# Side-chain substitutions in a minibinder against threonine–tRNA ligase

Target, from a bacterial threonine–tRNA ligase: MIHRACFGSIERFIGIIIENFAGAFPLWLAPVQLEILPVNKVHNEHAKKLEEQLEELGIRCEVDTREEKLGYRLREAQMNKIPYSLVIGDKECEENTITYRKYATKEQITISYDEFVKKILHEIKTKELLVK

Starting binder, a three-helix design of 93 residues: SREERRRRRRRRARREREEDDGGSEEKLEARLREYEEHTKILAKLIRLVRKRPDLDPDTKRRLIERLEEMAEFYAEEIERLRRRLERRRRRRQ

Backbone model:
């Protein structure tokens, strides 16, 4: 079946997981693929609309609207091993852009909504591994 | 635990939204097949981790617990998708 060829060897996959057992599982398999983090409550509506848009595309995501500081919520997403964390502040709302941080990286990257969706859907479709 | 409580809250919110969704039958069927495949992969991963003699018991237990939580997520989503498909098929009749 094409799925076996697309996934590669499951033994290779489990070897990678064992070597990196503290790391995130691949994006395509993660129950929550994206954590959406509004900077403060004025951004909650945009964040919830973004969640709805992404869920419509089959992307599993969650909005964290808790009153905790952004840094704390980002740290929790890392500890929960969420593959991507999206920060939604004034710029993102005004420009309809995505600012994201990939699990286990410190770099924040800002790209358009369309570019981000293309990136994520490609990563899901090709079953890429999220390794260190 | 806090992680477990957050995952359960996320699952409940997702269920409520999807119960109101009027997505096409074809889209629902494709998602169901995808999730069933993920469940098979997770079951195989759990068996392989259990058989690895080179893992210490603590690491093995923690990894299996994480894999089992993921499998539980997909089992719940599969049940939700099956109920949605059943309702949509009845309305077509």

The site has a hydrophobic stretch, running from the target's Ile10 through Phe21, Phe25 and Leu29 to Pro31, which the binder's second and third helices cover. Nearby, the target's acidic Glu55, Glu56 and Glu62 pair with basic side chains on the first and second helices.

All structures and outcomes here are computed, and none has been confirmed by experiment. Each candidate carries substitutions in the template, the best binder up to that point, and is compared with it.

## 1. Glu4Leu and Arg14Lys

In the first helix, Glu4 has no persistent contact, while Arg14 forms a salt bridge with the target's Glu55. In the prediction, Glu4Leu with Arg14Lys seems to leave affinity intact. Neither new residue engages the target steadily, which suggests that the bridge contributes little at this stage. The template is unchanged.

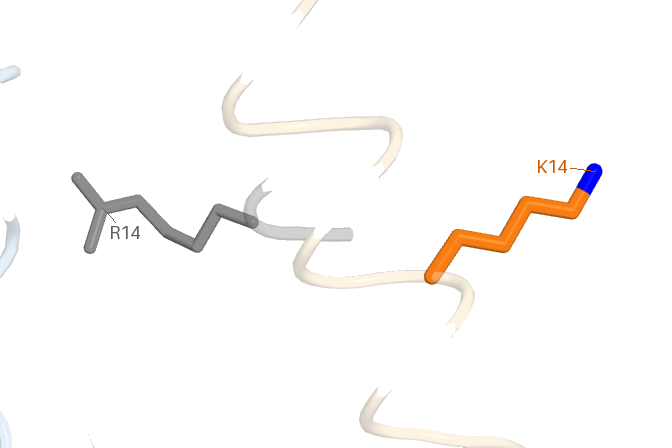
Arg14Lys, with the old binder laid onto the new pose, the old side chain gray and the new one orange; target residues, blue in these close-ups, are too distant to appear. Each close-up shows one of several predicted models, with close polar atoms joined by dashes; some don't hold up in repeat predictions, and the text doesn't count them.

## 2. Arg6Asp, Arg7Gly and Arg9Gln

These first-helix arginines lie, respectively, near the target's like-charged Arg66, just within reach of its Asn80, and at the edge of its Glu62. Carrying all three substitutions, the binder is predicted to bind far worse than the template. No reliable pose emerges. Glycine may weaken the helix, and the loss of positive charge may matter beside an acidic surface.

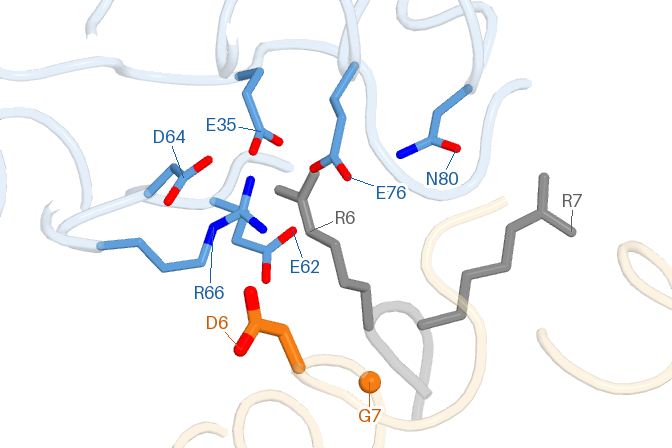
Arg6Asp and Arg7Gly laid onto the earlier pose, near the target's Glu35, Glu62, Arg66 and Asn80.

## 3. Arg17Tyr and Arg52Thr

Arg17, in the first helix, has no regular partner, and Arg52, in the loop after the second, grazes the target's Ile14 and Ile18. The modelled complex holds together far less tightly than the template's. The binder cannot be placed with confidence, and such faint original contacts do not explain the loss.

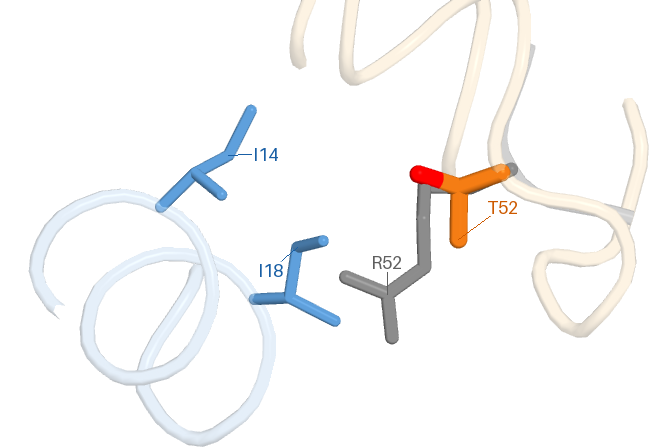
Arg52Thr laid onto the earlier pose, beside the target's Ile14 and Ile18.

## 4. His38Arg, Leu55Val and Arg66Met

His38 in the second helix rests on the target's Trp28 and Leu29, and the loop residue Leu55 on its Ile18. The binder's Arg66, in the third helix, hydrogen-bonds to the target's Gly23 backbone and lies against its Phe25 and Lys81. The predicted effect on binding is strongly negative, and no dependable pose remains. Methionine cannot donate arginine's hydrogen bond, but any of the substitutions could be responsible.

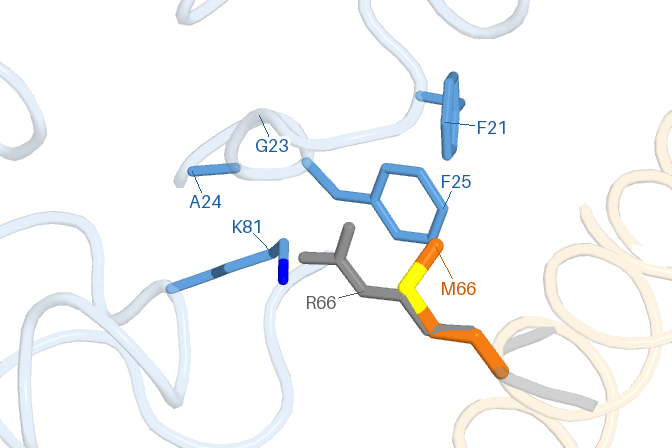
Arg66Met laid onto the earlier pose, near the target's Phe21, Gly23, Phe25 and Lys81.

## 5. Met70Leu

Met70, in the third helix, sits against the target's Phe25, Leu29 and Pro31. With leucine in its place, the binder is expected to bind the target better. Leu70 keeps the same partners, so the gain may come from fit: a branched, less flexible side chain could fill this hydrophobic patch at a lower entropic cost. This candidate becomes the template.

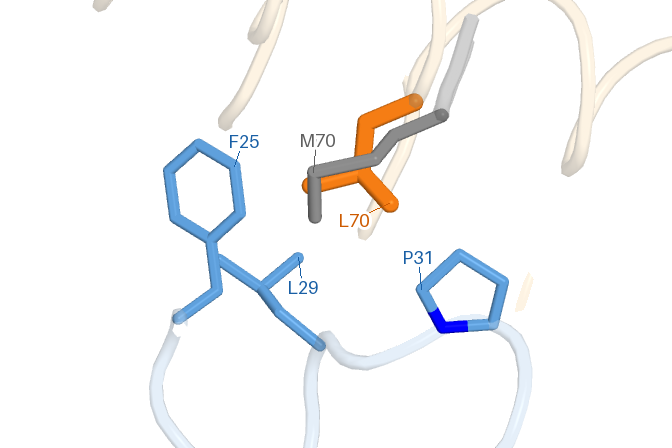
Met70Leu among the target's Phe25, Leu29 and Pro31.

## 6. Glu37Asp and Thr59Lys

Glu37 in the second helix makes no lasting contact, whereas Thr59 in the third touches the target's Phe21. The pair of substitutions seems to enhance predicted affinity. Asp37 stays clear of the target, and Lys59 still meets the ring. Lysine's long aliphatic stem may cover it better, and lysine suits a helix better than threonine, although neither substitution is tested alone. Both are carried forward.

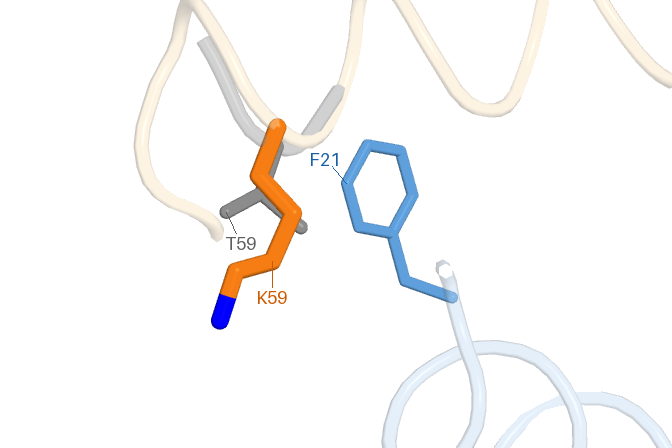
Thr59Lys beside the target's Phe21.

## 7. Glu3Arg

Glu3, near the start of the first helix, lies close to the target's similarly charged Glu76. Carrying Glu3Arg, the binder is predicted to bind like the template. Arg3 finds no steady partner, so removing the apparent repulsion seems insufficient by itself, and the substitution is not retained.

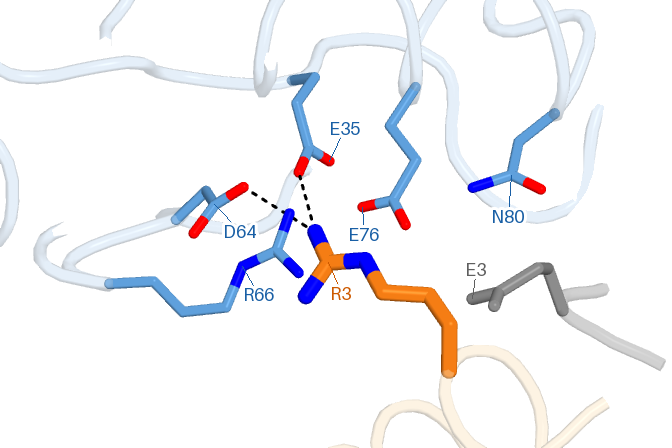
Glu3Arg, with the old binder laid onto the new pose, near the target's Arg66, Glu76 and Asn80.

## 8. Glu4Gln, Leu55Lys and Arg66Ile

Glu4 has no stable contact, and Leu55 rests on the target's Ile18. In this template, the binder's Arg66 hydrogen-bonds to the backbone of the target's Phe21 and Gly23, and lies against its Phe25 and Lys81. The variant's complex is computed to be far weaker.

Gln4 only brushes the target's Asn80, Lys55 leaves its Ile18, and Ile66 keeps only its Phe25. The binder's Leu63 also loses the target's Phe21. New contacts from Arg11 to the target's Glu55 and Arg60 apparently cannot offset the lost packing and hydrogen bonds.

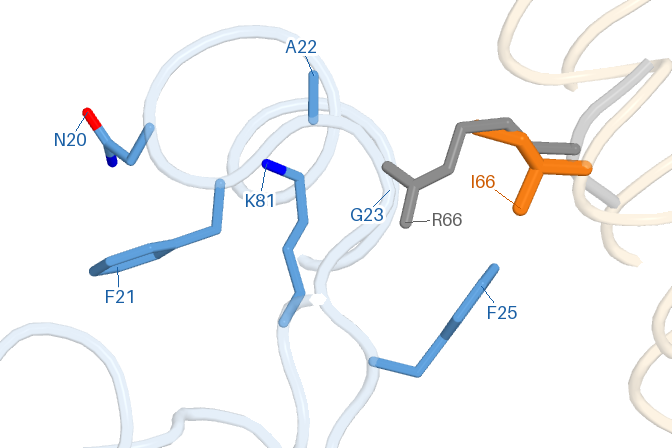
Arg66Ile near the target's Phe21, Gly23, Phe25 and Lys81.

## 9. Arg66Val and Phe73Met

Both positions lie on the third helix, where Arg66 grips the backbone of the target's Phe21 and Gly23, and Phe73 covers its Pro31 and Arg60. The computed effect on binding is sharply negative, with no trustworthy pose. Valine cannot supply those hydrogen bonds and methionine lacks a flat aromatic face; either loss could matter.

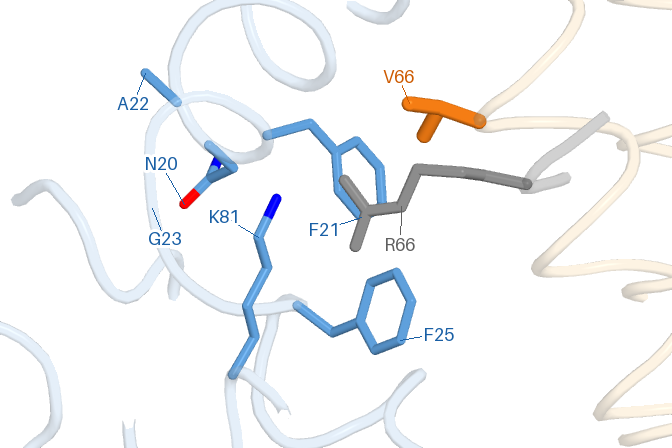
Arg66Val with the target's Phe21, Gly23, Phe25 and Lys81.

## 10. Glu3Arg, Arg7Ile and Arg11Tyr

These positions share a face of the first helix. In the template, Glu3 lies near the target's Glu76, Arg7 forms salt bridges with its Glu35 and Glu62, and Arg11 also pairs with its Glu62. With all three substitutions in place, the binder is expected to bind better.

Arg3 now lies against the target's Met79 and hydrogen-bonds to its Asn80. Ile7 meets the target's Val32 and Asn80, while Tyr11 covers its Val32, Glu55 and Arg60 and hydrogen-bonds to that glutamate. Close packing probably seats the helix better than flexible, exposed salt bridges do. Since Glu3Arg alone is neutral, the gain appears to need at least one of the other substitutions. This candidate becomes the template.

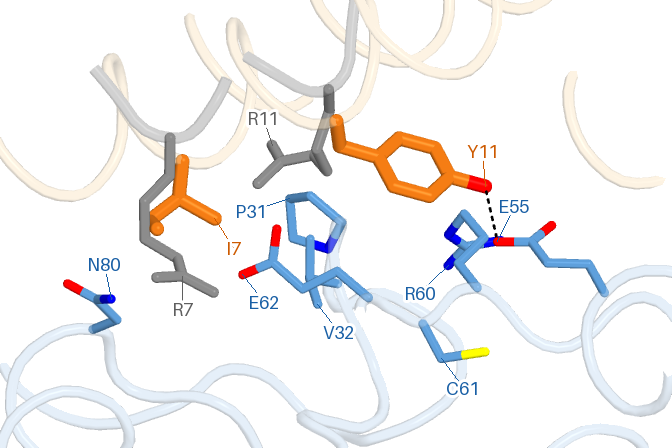
Arg11Tyr and Arg7Ile near the target's Val32, Glu55, Arg60, Glu62 and Asn80.

## 11. Glu4Leu

In the new template, Glu4 lightly touches the target's Phe25 and Lys81. Glu4Leu seems to diminish predicted affinity greatly. Leu4 makes no steady contact, and the neighbouring Arg3 loses the target's Met79 and Asn80. Leucine may unsettle this end of the helix, which would explain why it is tolerated in candidate 1, where those contacts do not exist.

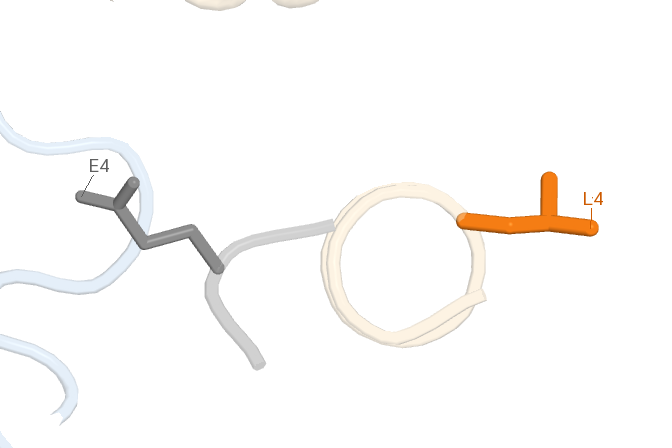
Glu4Leu, with the old binder laid onto the new pose and no target residue near enough to draw.

## 12. Arg14Lys

Arg14 now forms salt bridges with the target's Glu51 and Glu55, hydrogen-bonds to its Cys61 backbone and lies against its Glu62. Carrying lysine here, the binder is modelled to bind much like the template. Lys14 keeps the bridges and the hydrogen bond, so either long cation appears to serve. The template retains arginine.

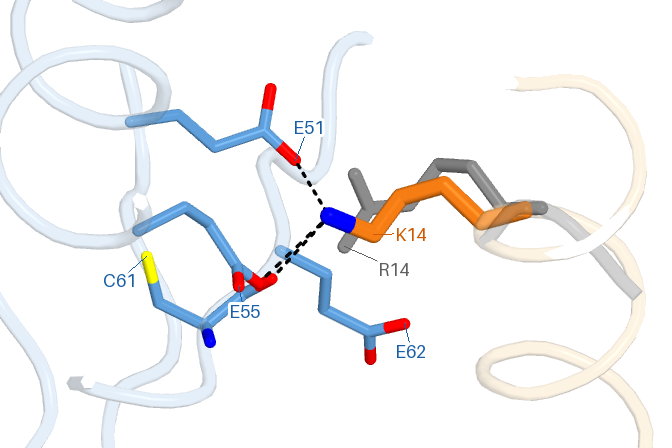
Arg14Lys with the target's Glu51, Glu55, Cys61 and Glu62.

## 13. Lys27Thr, Leu55Val and Arg66Gln

Lys27 in the second helix pairs with the target's Glu56, Leu55 touches its Ile18, and the binder's Arg66 holds the backbone of its Phe21 and Gly23. The variant's complex is predicted to be less tight than the template's.

Val55 preserves its contact, but Thr27 scarcely reaches the target's Glu56, and Gln66 retains only its Phe25. Arg3 also loses its hydrogen bond. Glutamine can donate hydrogen bonds but may be too short here, though the lost salt bridge could equally contribute.

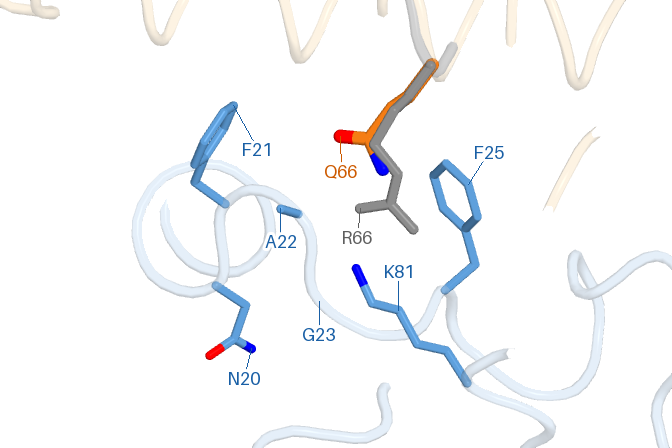
Arg66Gln near the target's Phe21, Gly23, Phe25 and Lys81.

## 14. Arg66Gln and Glu72Gly

The binder's Arg66, with its hydrogen bonds to the target's backbone, is replaced along with Glu72, a third-helix residue without a regular partner. The predicted effect on binding is severely negative. Gln66 only skims the target's Phe21 and Gly23, and Arg3 again loses its hydrogen bond to the target's Asn80. Gly72 makes no contact, but may add to the damage by loosening the helix.

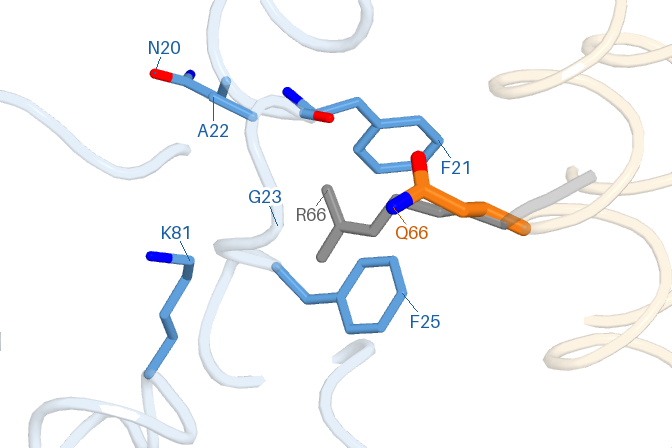
Arg66Gln beside the target's Phe21, Gly23 and Phe25.

## 15. Arg31Met, Tyr35Ser and Ala43Ser

Along the second helix, Arg31 grazes the target's Glu55, Glu56 and Gly58, Tyr35 hydrogen-bonds to its Arg60, and Ala43 has no steady contact. With these substitutions, the binder is expected to bind worse. None of the new residues engages the target. Ser35 is probably too short to replace tyrosine's hydroxyl, and the serines may also weaken the helix.

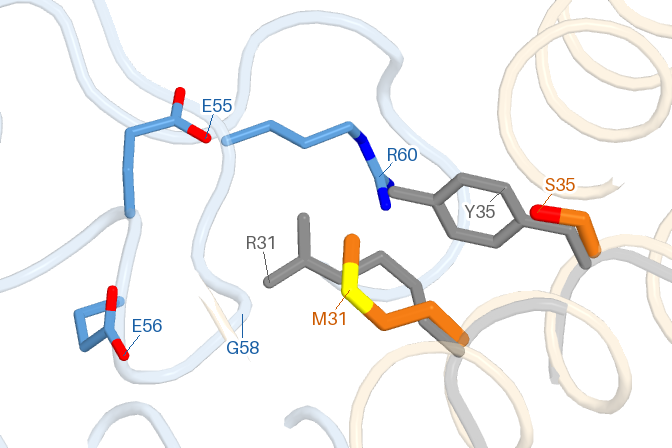
Arg31Met and Tyr35Ser near the target's Glu55, Glu56, Gly58 and Arg60.

## 16. Thr39Ile and Lys40Ala

Neither Thr39 nor Lys40, both in the second helix, consistently touches the target. The substitutions seem to leave computed affinity intact. The new residues also stay out of the interface, and a salt bridge gained between Arg3 and the target's Glu76 brings no evident benefit. The template stands.

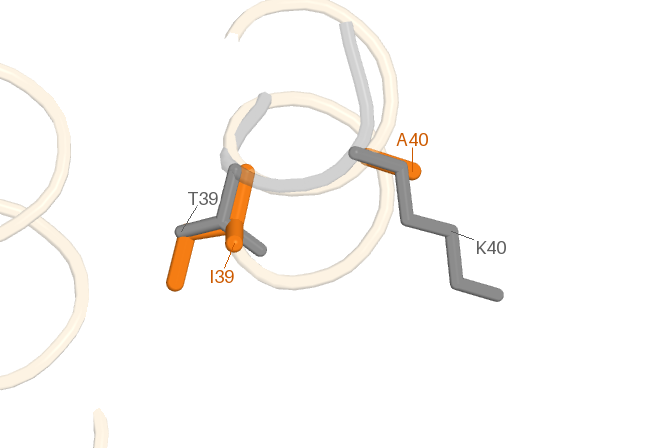
Lys40Ala and Thr39Ile, with no target residue close enough to draw.

## 17. Glu4Leu, Arg14Lys and Leu55Val

Glu4 brushes the target's Phe25 and Lys81, Arg14 bridges its Glu51 and Glu55, and Leu55 rests on its Ile18. Carrying these substitutions, the binder is predicted to bind worse than the template.

Lys14 and Val55 keep the main contacts, and Leu4 reaches the target's Pro31. However, Arg8 loses that proline, Tyr11 packs less against the target, and Arg3 loses its hydrogen bond. As in candidate 11, Leu4 may disturb the seating of the first helix.

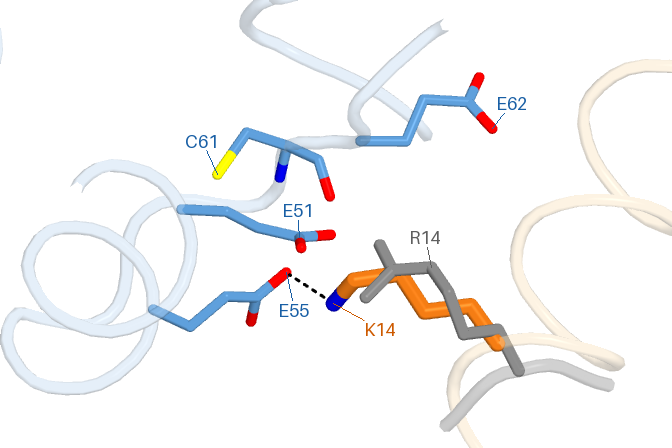
Arg14Lys among the target's Glu51, Glu55, Cys61 and Glu62.

## 18. Arg62Ala and Arg91Ala

In the third helix, Arg62 lies against the target's Phe21, while Arg91 has no persistent partner. The modelled complex is about as tight as the template's. Ala62 still touches the ring, suggesting that this contact needs neither length nor charge, and Ala91 remains free. Asp37 gains a salt bridge to the target's Lys127, but the candidate is not adopted.

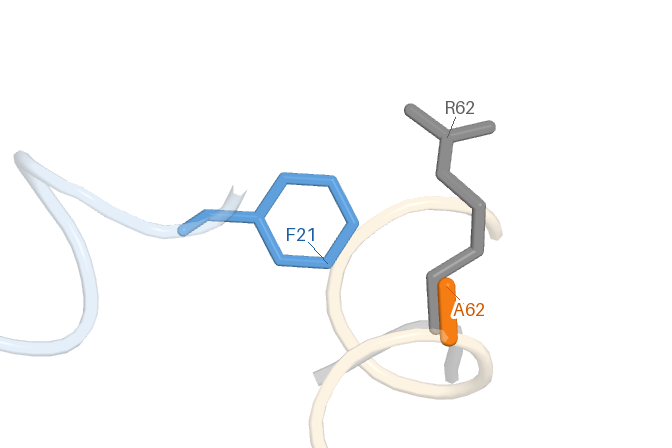
Arg62Ala beside the target's Phe21.

## 19. Ala30Arg, Pro53Thr and Arg89Tyr

Ala30 in the second helix, Pro53 in the following loop and Arg89 in the third helix all lack steady contacts. The predicted effect on binding is neutral. Their replacements likewise stay off the target, which probably explains the tolerance, and the template is kept.

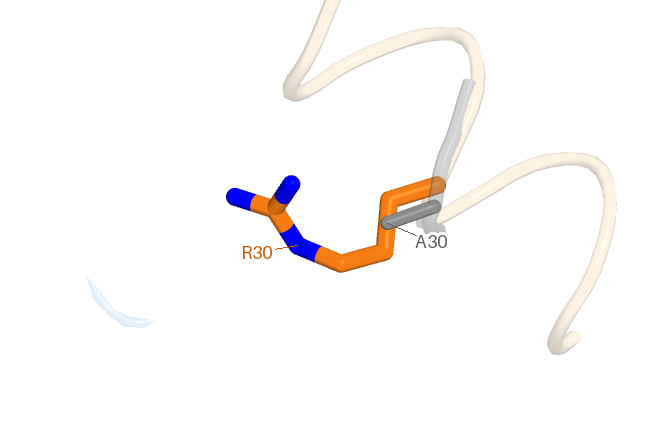
Ala30Arg, with no target residue near enough to appear.

## What the target asks of a binder

The best design is candidate 10, which combines Glu3Arg, Arg7Ile, Arg11Tyr, Glu37Asp, Thr59Lys and Met70Leu. It is predicted to bind far better than the starting binder, with a confidently modelled interface.

Final binder: SRRERRIRRRYRARREREEDDGGSEEKLEARLREYEDHTKILAKLIRLVRKRPDLDPDKKRRLIERLEELAEFYAEEIERLRRRLERRRRRRQ

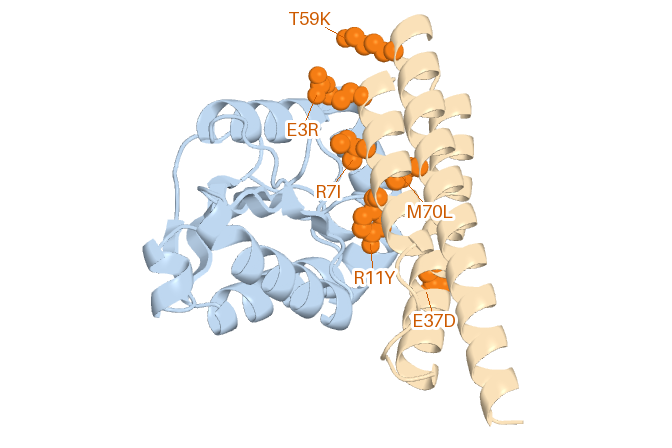
The final complex, with the target pale blue, the binder pale orange and the side chains that differ from the start as orange spheres.

The predictions favor continuous cover of the target's hydrophobic stretch. The binder's Leu45, Leu48, Leu55 and Leu63 cover the target's Ile14, Ile17 and Ile18, while Lys59 meets its Phe21 and His38 its Trp28 and Leu29. Leucine is preferred to methionine at binder position 70, over the target's Phe25, Leu29 and Pro31, and the binder's aromatic Tyr35, Phe73 and Tyr74 gather around the target's Arg60.

On the first helix, the predictions favor Arg3, Ile7 and Tyr11 as a set, packed around the target's Val32, Met79 and Asn80. Binder position 14 takes arginine or lysine to meet the target's Glu51 and Glu55. Position 66 appears to need arginine's reach to the backbone of the target's Phe21 and Gly23: every candidate replacing it fares worse, although each carries other substitutions too.

The changes to avoid are therefore the loss of the binder's Arg66, leucine at position 4 once the first helix is seated and, more tentatively, glycine within the helices. Binder positions 30, 39, 40, 53, 62, 89 and 91 tolerate the replacements tried, but show no predicted gain.